Side-chain edits in a minibinder against RuvC

The target is the bacterial crossover junction endodeoxyribonuclease RuvC: MKSRVLGVDPGSAATGWALVTAEGNRFRVEDSGVVRTPSGERAQRLAVLFKEFSTIVERLKPECAAVESGFFGKNPKSGLSLAESRGVLLAALGLQNISVHSYSPAEVKSAIVGNGRADKQQIVYMVVRLLALSKNPPQDAADAMAIAMTHLQLRKWPGR

We start from this 89-residue minibinder: DPLLRFFLTGFDGELRLFREAARAGDALPVRASHRLMVMIARATAETLRRHRDAMSGAVRRAYERAGRRIGREMRTVRRINREVMRRAQ

A model of the two together, with the target as the first chain:
Amino acid sequence: MKSRVLGVDPGSAATGWALVTAEGNRFRVEDSGVVRTPSGERAQRLAVLFKEFSTIVERLKPECAAVESGFFGKNPKSGLSLAESRGVLLAALGLQNISVHSYSPAEVKSAIVGNGRADKQQIVYMVVRLLALSKNPPQDAADAMAIAMTHLQLRKWPGR
Amino acid sequence: DPLLRFFLTGFDGELRLFREAARAGDALPVRASHRLMVMIARATAETLRRHRDAMSGAVRRAYERAGRRIGREMRTVRRINREVMRRAQ
Repeated sequence: MKSRVLGVDPGSAATGWALVTAEGNRFRVEDSGVVRTPSGERAQRLAVLFKEFSTIVERLKPECAAVESGFFGKNPKSGLSLAESRGVLLAALGLQNISVHSYSPAEVKSAIVGNGRADKQQIVYMVVRLLALSKNPPQDAADAMAIAMTHLQLRKWPGR
Repeated sequence: DPLLRFFLTGFDGELRLFREAARAGDALPVRASHRLMVMIARATAETLRRHRDAMSGAVRRAYERAGRRIGREMRTVRRINREVMRRAQ
């Protein structure tokens, strides 16, 4: 009847999250935000991310999580940092027995905008319209909303 | 039926926005209104399917009539959406 999916947009300094519900064929944002870890030693920043995200998951009690898959662009340093953050988020979800579904950036863009190369402004526009938001959310939260919506649209095909 | 009225009001509002965006050549609003109209069409059909046997005959016929009207409109909407999305590549 009602599906509650936690969308997660991993980032090295900022991780977006959004709890999106589907009731019938209508989507709604129940809660959203950003976990920021901009400074400090990497291990300590990851510990903060783990603790804060775990508290969010425990509070929200999602049915499952949709997490953007890792991306190895042309910058290996940013790819490694992103993978570390993503691993921390997966561990937090796993400890709370939350199942995880992964979606590539291109899959999210294609599902939401209809173009796998969509830019950030197009994602924000679409999530605002489709979720009937009263104002633009932070970019990282908007991306998390898009990730959750992607899962809600594609869940009939468990292969991803 | 208040739910059906809600669906039709929402559908007609999005149809107007869709037409305005299509005339202006604005691909993103066209896609947004198209997606919302699809959501409403599915919700209308699902409500009929799930509750057909519990509905009065009058309510059931209203849903069936609404479904046929929405279906007719969506054929044109889908064609226009495809054209606009193709050009926006």

The site on RuvC includes a stretch from Ala111 to Gly114, a helical surface from Gln122 to Leu130, and nearby Asn25, Phe27 and Gln153. The binder lays its second helix across these residues, while its first helix reaches the target's Arg129.

Every structure and every effect on binding described here is a computational prediction, not a measurement. Each trial makes one edit to the best design so far, which we call the baseline, and is compared with it.

1. We begin on the binder's first helix with Glu14 to Lys. The glutamate forms a salt bridge with the target's Arg129. Predicted binding is much weaker, and the variant cannot be placed on the target with confidence. The likely reason is that an attractive pair has become two positive charges facing each other.

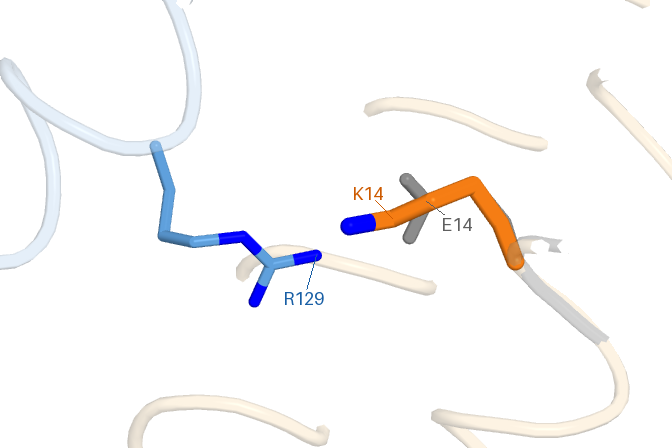
Glu14 to Lys, overlaid on the baseline pose, with the old side chain in gray, the new one in orange and the target's Arg129 in blue. These views use one predicted model apiece and draw its polar contacts as dashes; the text goes by what most predictions agree on, which may be fewer bonds.

2. On the second helix, Leu28 to Phe changes a residue that rests against the target's Gln122, Tyr125 and Met126. This variant scores far below the baseline, and no reliable bound arrangement emerges. Both side chains are hydrophobic, so the trouble is probably shape: a broad, rigid ring may not fit where leucine does.

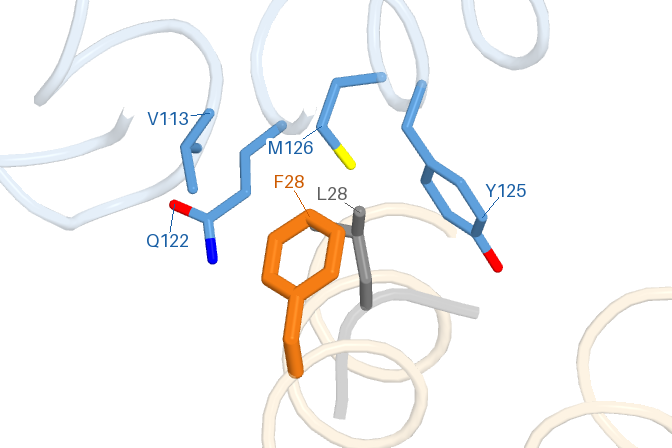
Leu28 to Phe, with the target's Val113, Gln122, Tyr125 and Met126.

3. Further along that helix comes Arg35 to Trp. The arginine hydrogen-bonds to the target's Gln153 and to the backbone of Ala111 and Ile112, and it leans on Leu130. Predicted affinity increases greatly, and this becomes the baseline. Tryptophan settles against the target's Phe27, Ile112, Leu130 and Gln153, a largely nonpolar patch that plausibly suits a large ring better than a charge. Other contacts shift too: binder Arg31 gains a bond to the backbone of target Ser110, and binder Phe7 and Ala43 meet target Asn25 as binder Arg42 leaves it.

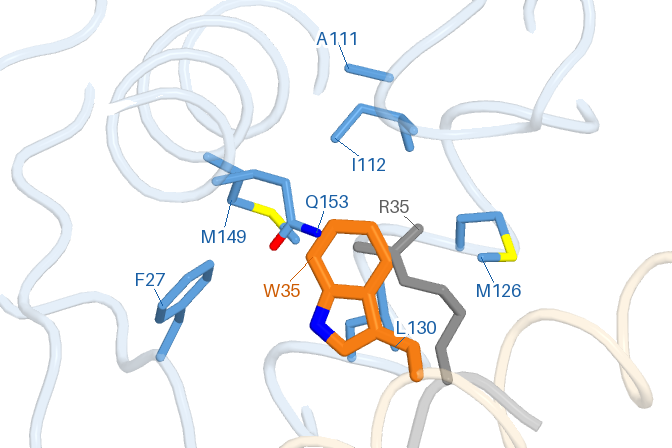
Arg35 to Trp, among the target's Phe27, Ala111, Ile112, Met126, Leu130, Met149 and Gln153.

4. Pro29 to Thr replaces a ring that sits early in the second helix and lies against the target's Tyr125. The edit is predicted to weaken binding. Threonine makes a hydrogen bond to that tyrosine, while binder Phe7 loses touch with target Asn25. The new bond apparently does not make up for proline's snug contact or its restraint on the backbone.

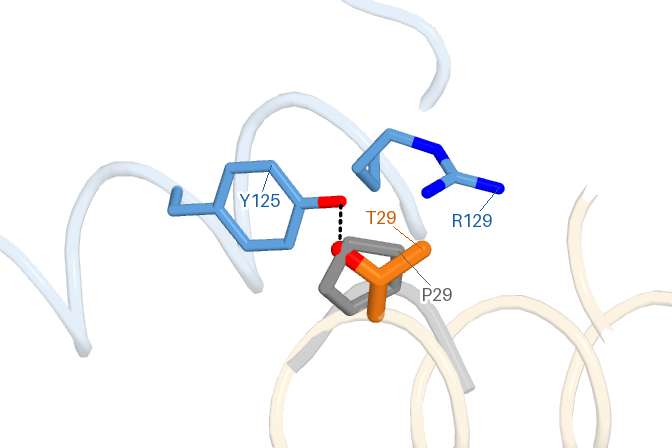
Pro29 to Thr, beside the target's Tyr125 and Arg129.

5. With Glu14 to Arg, we return to the salt-bridge partner of the target's Arg129. Predicted affinity decreases sharply, and the binder's position becomes uncertain. Arginine offers more hydrogen-bond donors than lysine but has the same charge, so it presumably cannot stand in for the acid either.

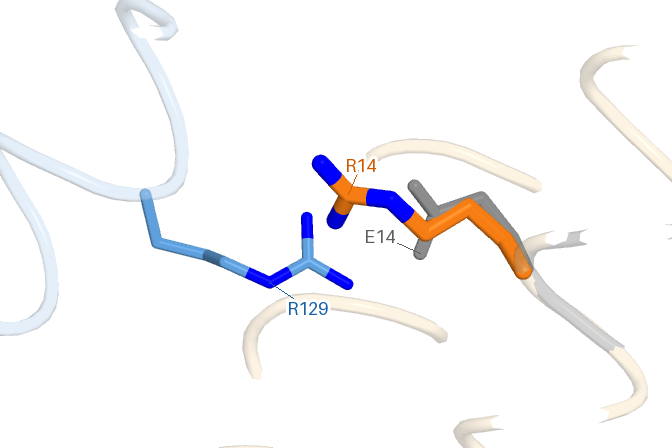
Glu14 to Arg, overlaid on the baseline pose near the target's Arg129.

6. Leu28 to Gly removes the side chain that touches the target's Gln122, Tyr125 and Met126. The result scores far below the baseline, with no trustworthy model of the complex. Glycine probably leaves that surface uncovered, and its flexibility may also loosen the binder's helix.

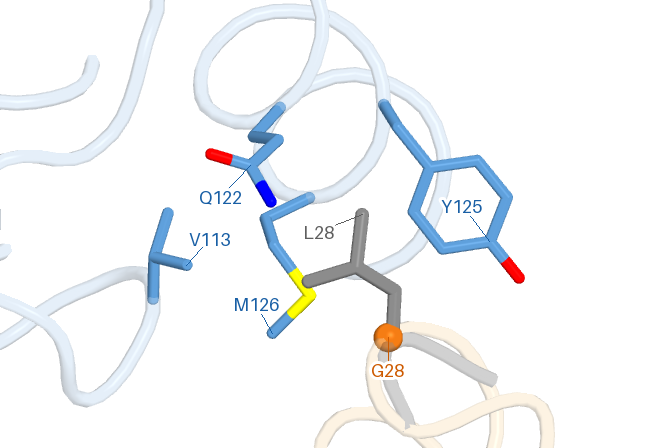
Leu28 to Gly, overlaid on the baseline pose with the target's Val113, Gln122, Tyr125 and Met126.

7. Next is Arg31 to His, on the second helix. The arginine hydrogen-bonds to the target backbone from Ser110 through Val113 and lies against Ile112, Val113, Gly114 and Met126. Predicted binding is weaker. Histidine keeps most of that packing but bonds only to the backbone of Val113 and Gly114. Binder Arg49 and Gln89 pick up backbone bonds to target Pro158 and Gly114, respectively, yet these seem not to replace arginine's long reach and multiple donors.

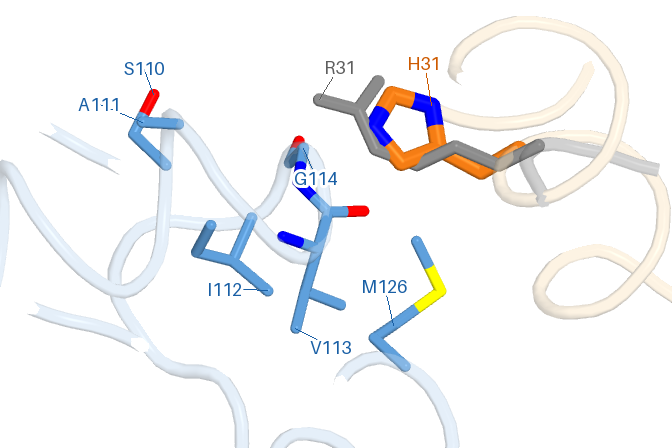
Arg31 to His, with the target's Ser110 through Gly114 and Met126.

8. Leu28 to Ala leaves a methyl group where leucine meets the target's Gln122, Tyr125 and Met126. This is predicted to diminish binding greatly. Of the three, alanine reaches only Tyr125, and contacts also rearrange around binder Trp35 and target Asn25. Since alanine is comfortable in helices, the result points to lost side-chain packing as the main cost.

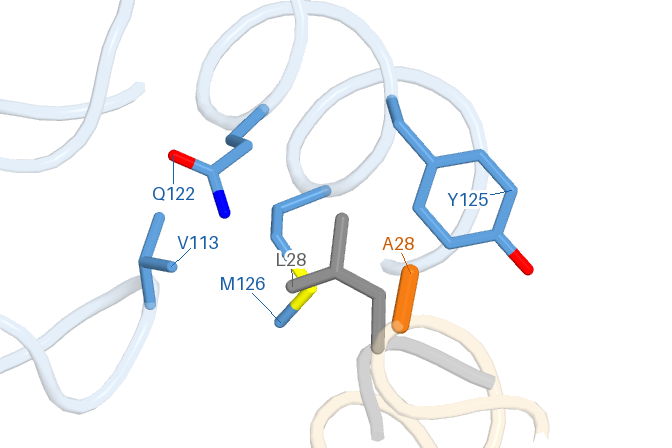
Leu28 to Ala, facing the target's Val113, Gln122, Tyr125 and Met126.

9. Ile40 to Thr alters a second-helix residue that only grazes the target's Asn25. Predicted binding is stronger, and the edit joins Trp35 in the baseline. Threonine sits against Asn25 and hydrogen-bonds to it, which suggests that a hydroxyl suits this polar amide better than a hydrocarbon does. Shifts elsewhere may contribute. Binder Trp35 trades target Ile112 for Met149 and bonds to Gln153, and binder Phe6 meets target Arg26, although binder Arg31 loses its bond to target Val113.

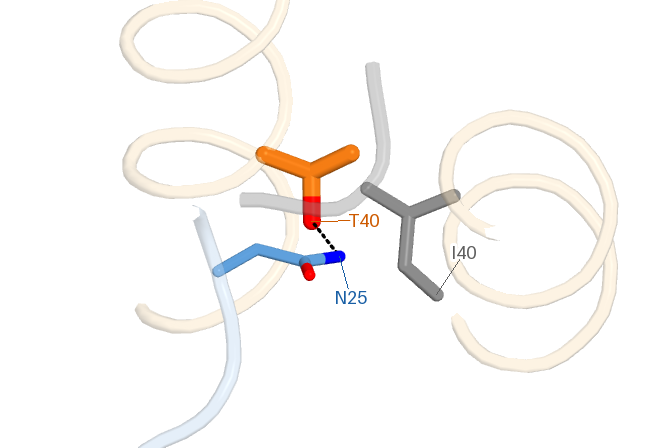
Ile40 to Thr, next to the target's Asn25.

10. Leu28 to Phe now comes up on the updated baseline, where leucine still contacts the target's Gln122, Tyr125 and Met126. Once again predicted affinity decreases steeply, and there is no dependable placement of the binder. The edits at positions 35 and 40 appear to have made no extra room for a ring here.

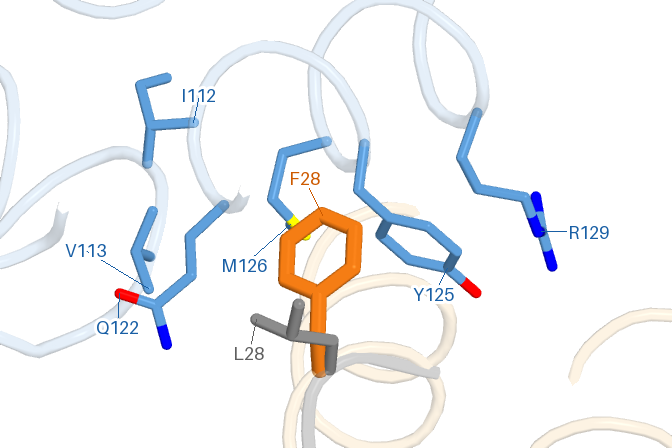
Leu28 to Phe, overlaid on the baseline pose with the target's Ile112, Val113, Gln122, Tyr125, Met126 and Arg129.

11. Glu14 to Met puts a neutral side chain of similar length in place of the acid paired with the target's Arg129. Predicted binding is far weaker, and the complex cannot be modelled with confidence. Methionine brings no charge repulsion, so the simplest explanation covering lysine, arginine and methionine is the loss of the salt bridge itself.

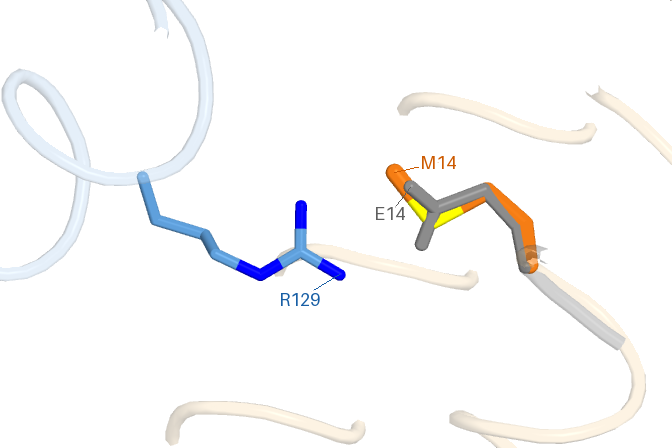
Glu14 to Met, overlaid on the baseline pose beside the target's Arg129.

12. Consider Arg31 to Met. In this baseline, arginine bonds to the backbone of the target's Ser110, Ala111 and Ile112, and touches Val113, Gly114 and Met126. The variant scores below the baseline. Methionine retains only the contact with Val113. Its side chain is long but donates no hydrogen bonds, which supports the idea that this position needs both reach and donors.

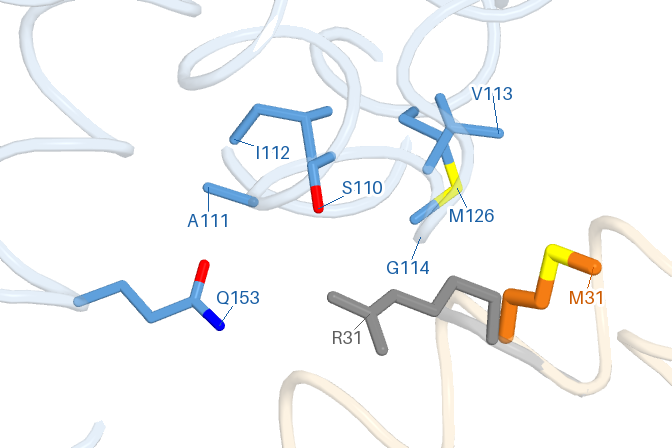
Arg31 to Met, with the target's Ser110 through Gly114, Met126 and Gln153.

13. Back on the first helix, Phe7 to Thr replaces a ring resting on the target's Asn25. Predicted binding is essentially unchanged, and the baseline keeps phenylalanine. Threonine hardly reaches Asn25, so the ring's contact with this polar residue probably contributes little.

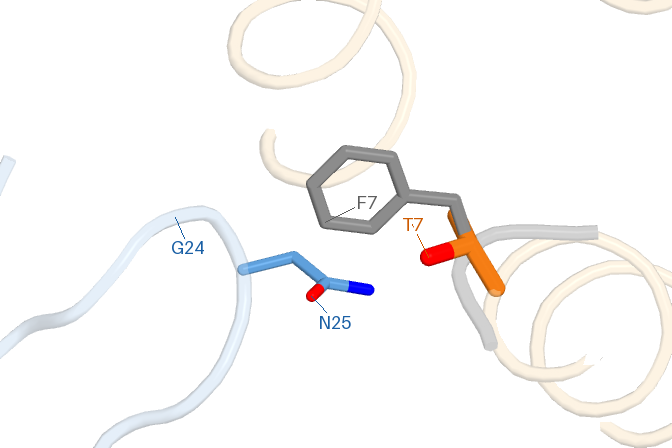
Phe7 to Thr, near the target's Gly24 and Asn25.

14. Ser33 to Trp enlarges a second-helix residue that hydrogen-bonds to the target's Arg129. The edit is predicted to weaken binding severely. Tryptophan finds no consistent contact with the target. Arg129 loses both its salt bridge to binder Glu14 and its contact with binder Ala32, and binder Phe7 leaves target Asn25. The bulky ring likely disturbs the whole arrangement around the arginine.

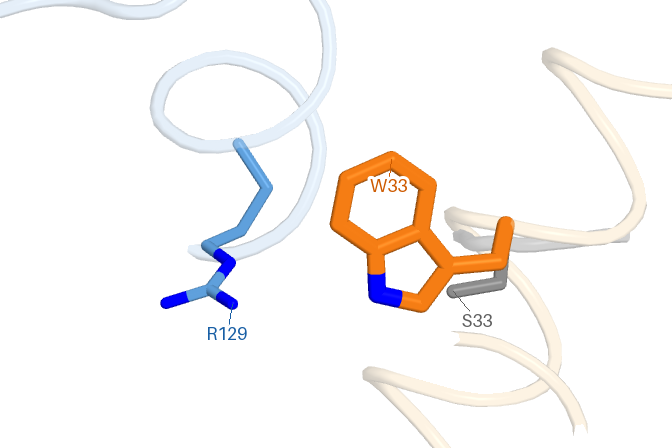
Ser33 to Trp, beside the target's Arg129.

15. Ser33 to Gln exchanges that same hydrogen-bond partner of target Arg129 for a longer polar residue. It scores far below the baseline. Glutamine still bonds to Arg129, but the salt bridge from binder Glu14 disappears again, as do the contacts of binder Phe6 and Phe7 with target Arg26 and Asn25. Serine's advantage may be that it is small enough to share the arginine with Glu14.

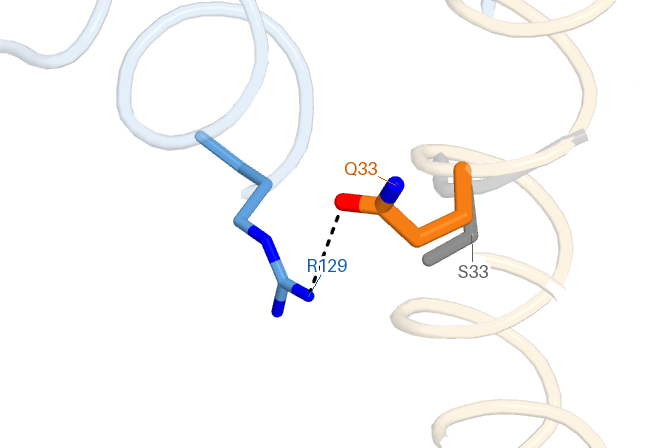
Ser33 to Gln, with the target's Arg129.

16. Later in the second helix we have Arg42 to Tyr. Here the arginine bonds to the backbone of the target's Gln153 and lies against Trp157. Predicted affinity decreases. Tyrosine touches target Trp157 and Pro158 but lacks the backbone bond, and binder Trp35 also loses its hydrogen bond to Gln153. Those losses may outweigh the contacts that binder Arg31 and Trp35 regain around target Ile112.

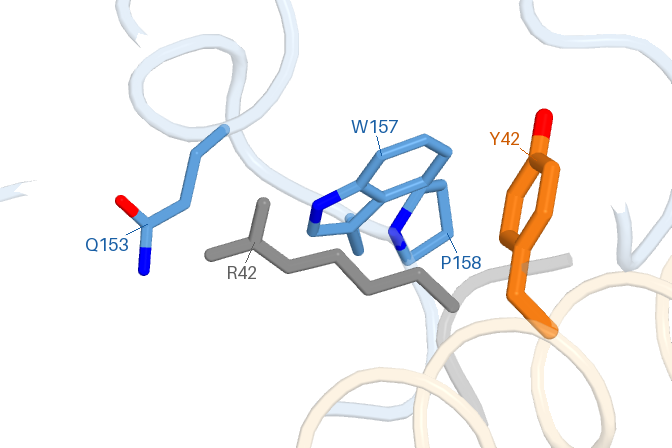
Arg42 to Tyr, with the target's Gln153, Trp157 and Pro158.

17. Pro29 to Ile puts a branched hydrophobic side chain where proline meets the target's Tyr125. Predicted binding is much weaker, and no convincing bound position is found. Without contacts to inspect, we cannot tell why it fares so poorly. Together with threonine, though, it suggests that proline's compact ring or backbone geometry matters here.

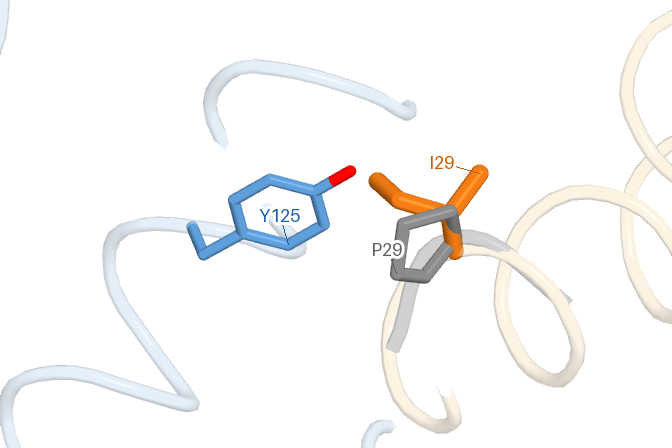
Pro29 to Ile, overlaid on the baseline pose beside the target's Tyr125.

18. Phe6 to Glu places an acid on the first helix, where the ring leans on the target's Arg26. This is predicted to boost binding, and the edit is kept. Glutamate forms a salt bridge with Arg26, and that charge pairing is the likely source of the gain. Meanwhile, binder Leu36 gains contact with target Phe27, and binder Arg49 takes over from Arg42 against target Trp157.

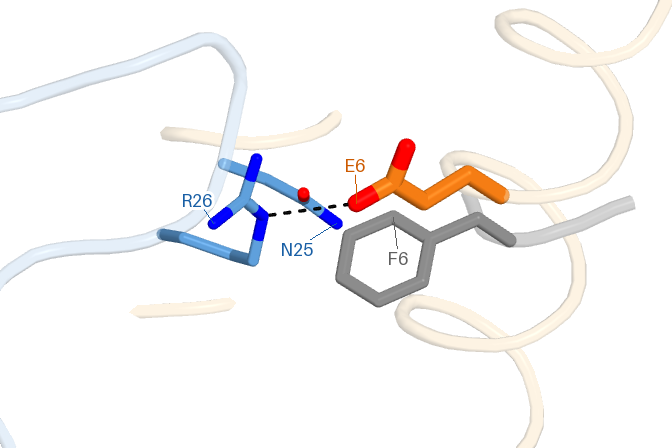
Phe6 to Glu, near the target's Asn25 and Arg26.

The best design of the series carries Arg35 to Trp, Ile40 to Thr and Phe6 to Glu. Its predicted binding is far stronger than that of the starting design, and its interface is modelled with confidence.

Here is its sequence: DPLLREFLTGFDGELRLFREAARAGDALPVRASHWLMVMTARATAETLRRHRDAMSGAVRRAYERAGRRIGREMRTVRRINREVMRRAQ

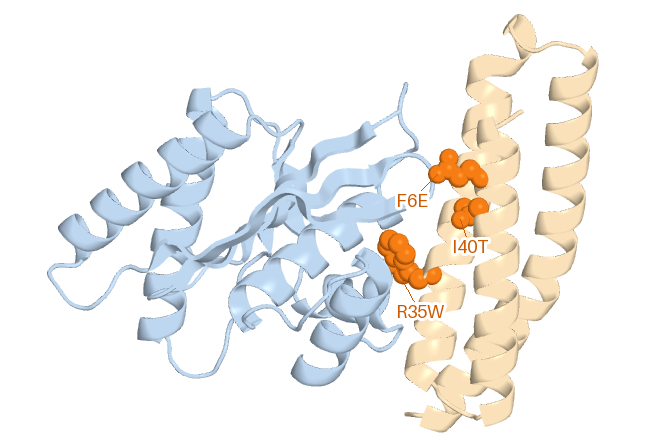
The whole final complex, with the target in pale blue, the binder in pale orange and the side chains that differ from the start as orange spheres.

So what does RuvC want from a binder? Along the second helix, the predictions favor nonpolar side chains matched in size to their sites. Binder position 35 suits a large aromatic ring against the target's Phe27, Leu130, Met149 and Gln153. Position 28 suits leucine against the target's Gln122, Tyr125 and Met126, with proline beside it at 29.

Around that packing, the predictions favor specific polar partners. The target's Arg129 is best served by an acid at binder position 14 together with a small hydrogen-bonding serine at 33. Arginines at binder positions 31 and 42 reach the target backbone at Ser110 through Ile112 and at Gln153, respectively. A threonine at binder position 40 complements target Asn25, and an acid at 6 complements target Arg26. Binder position 7 appears more tolerant.

The edits to avoid, by these predictions, are those that remove the negative charge at binder position 14, add bulk at 33, shrink or enlarge Leu28, put a branched residue in place of Pro29, or give up the backbone bonds of Arg31 and Arg42. A new contact is most likely to help when it leaves the packing at Leu28 and the network around the target's Arg129 intact.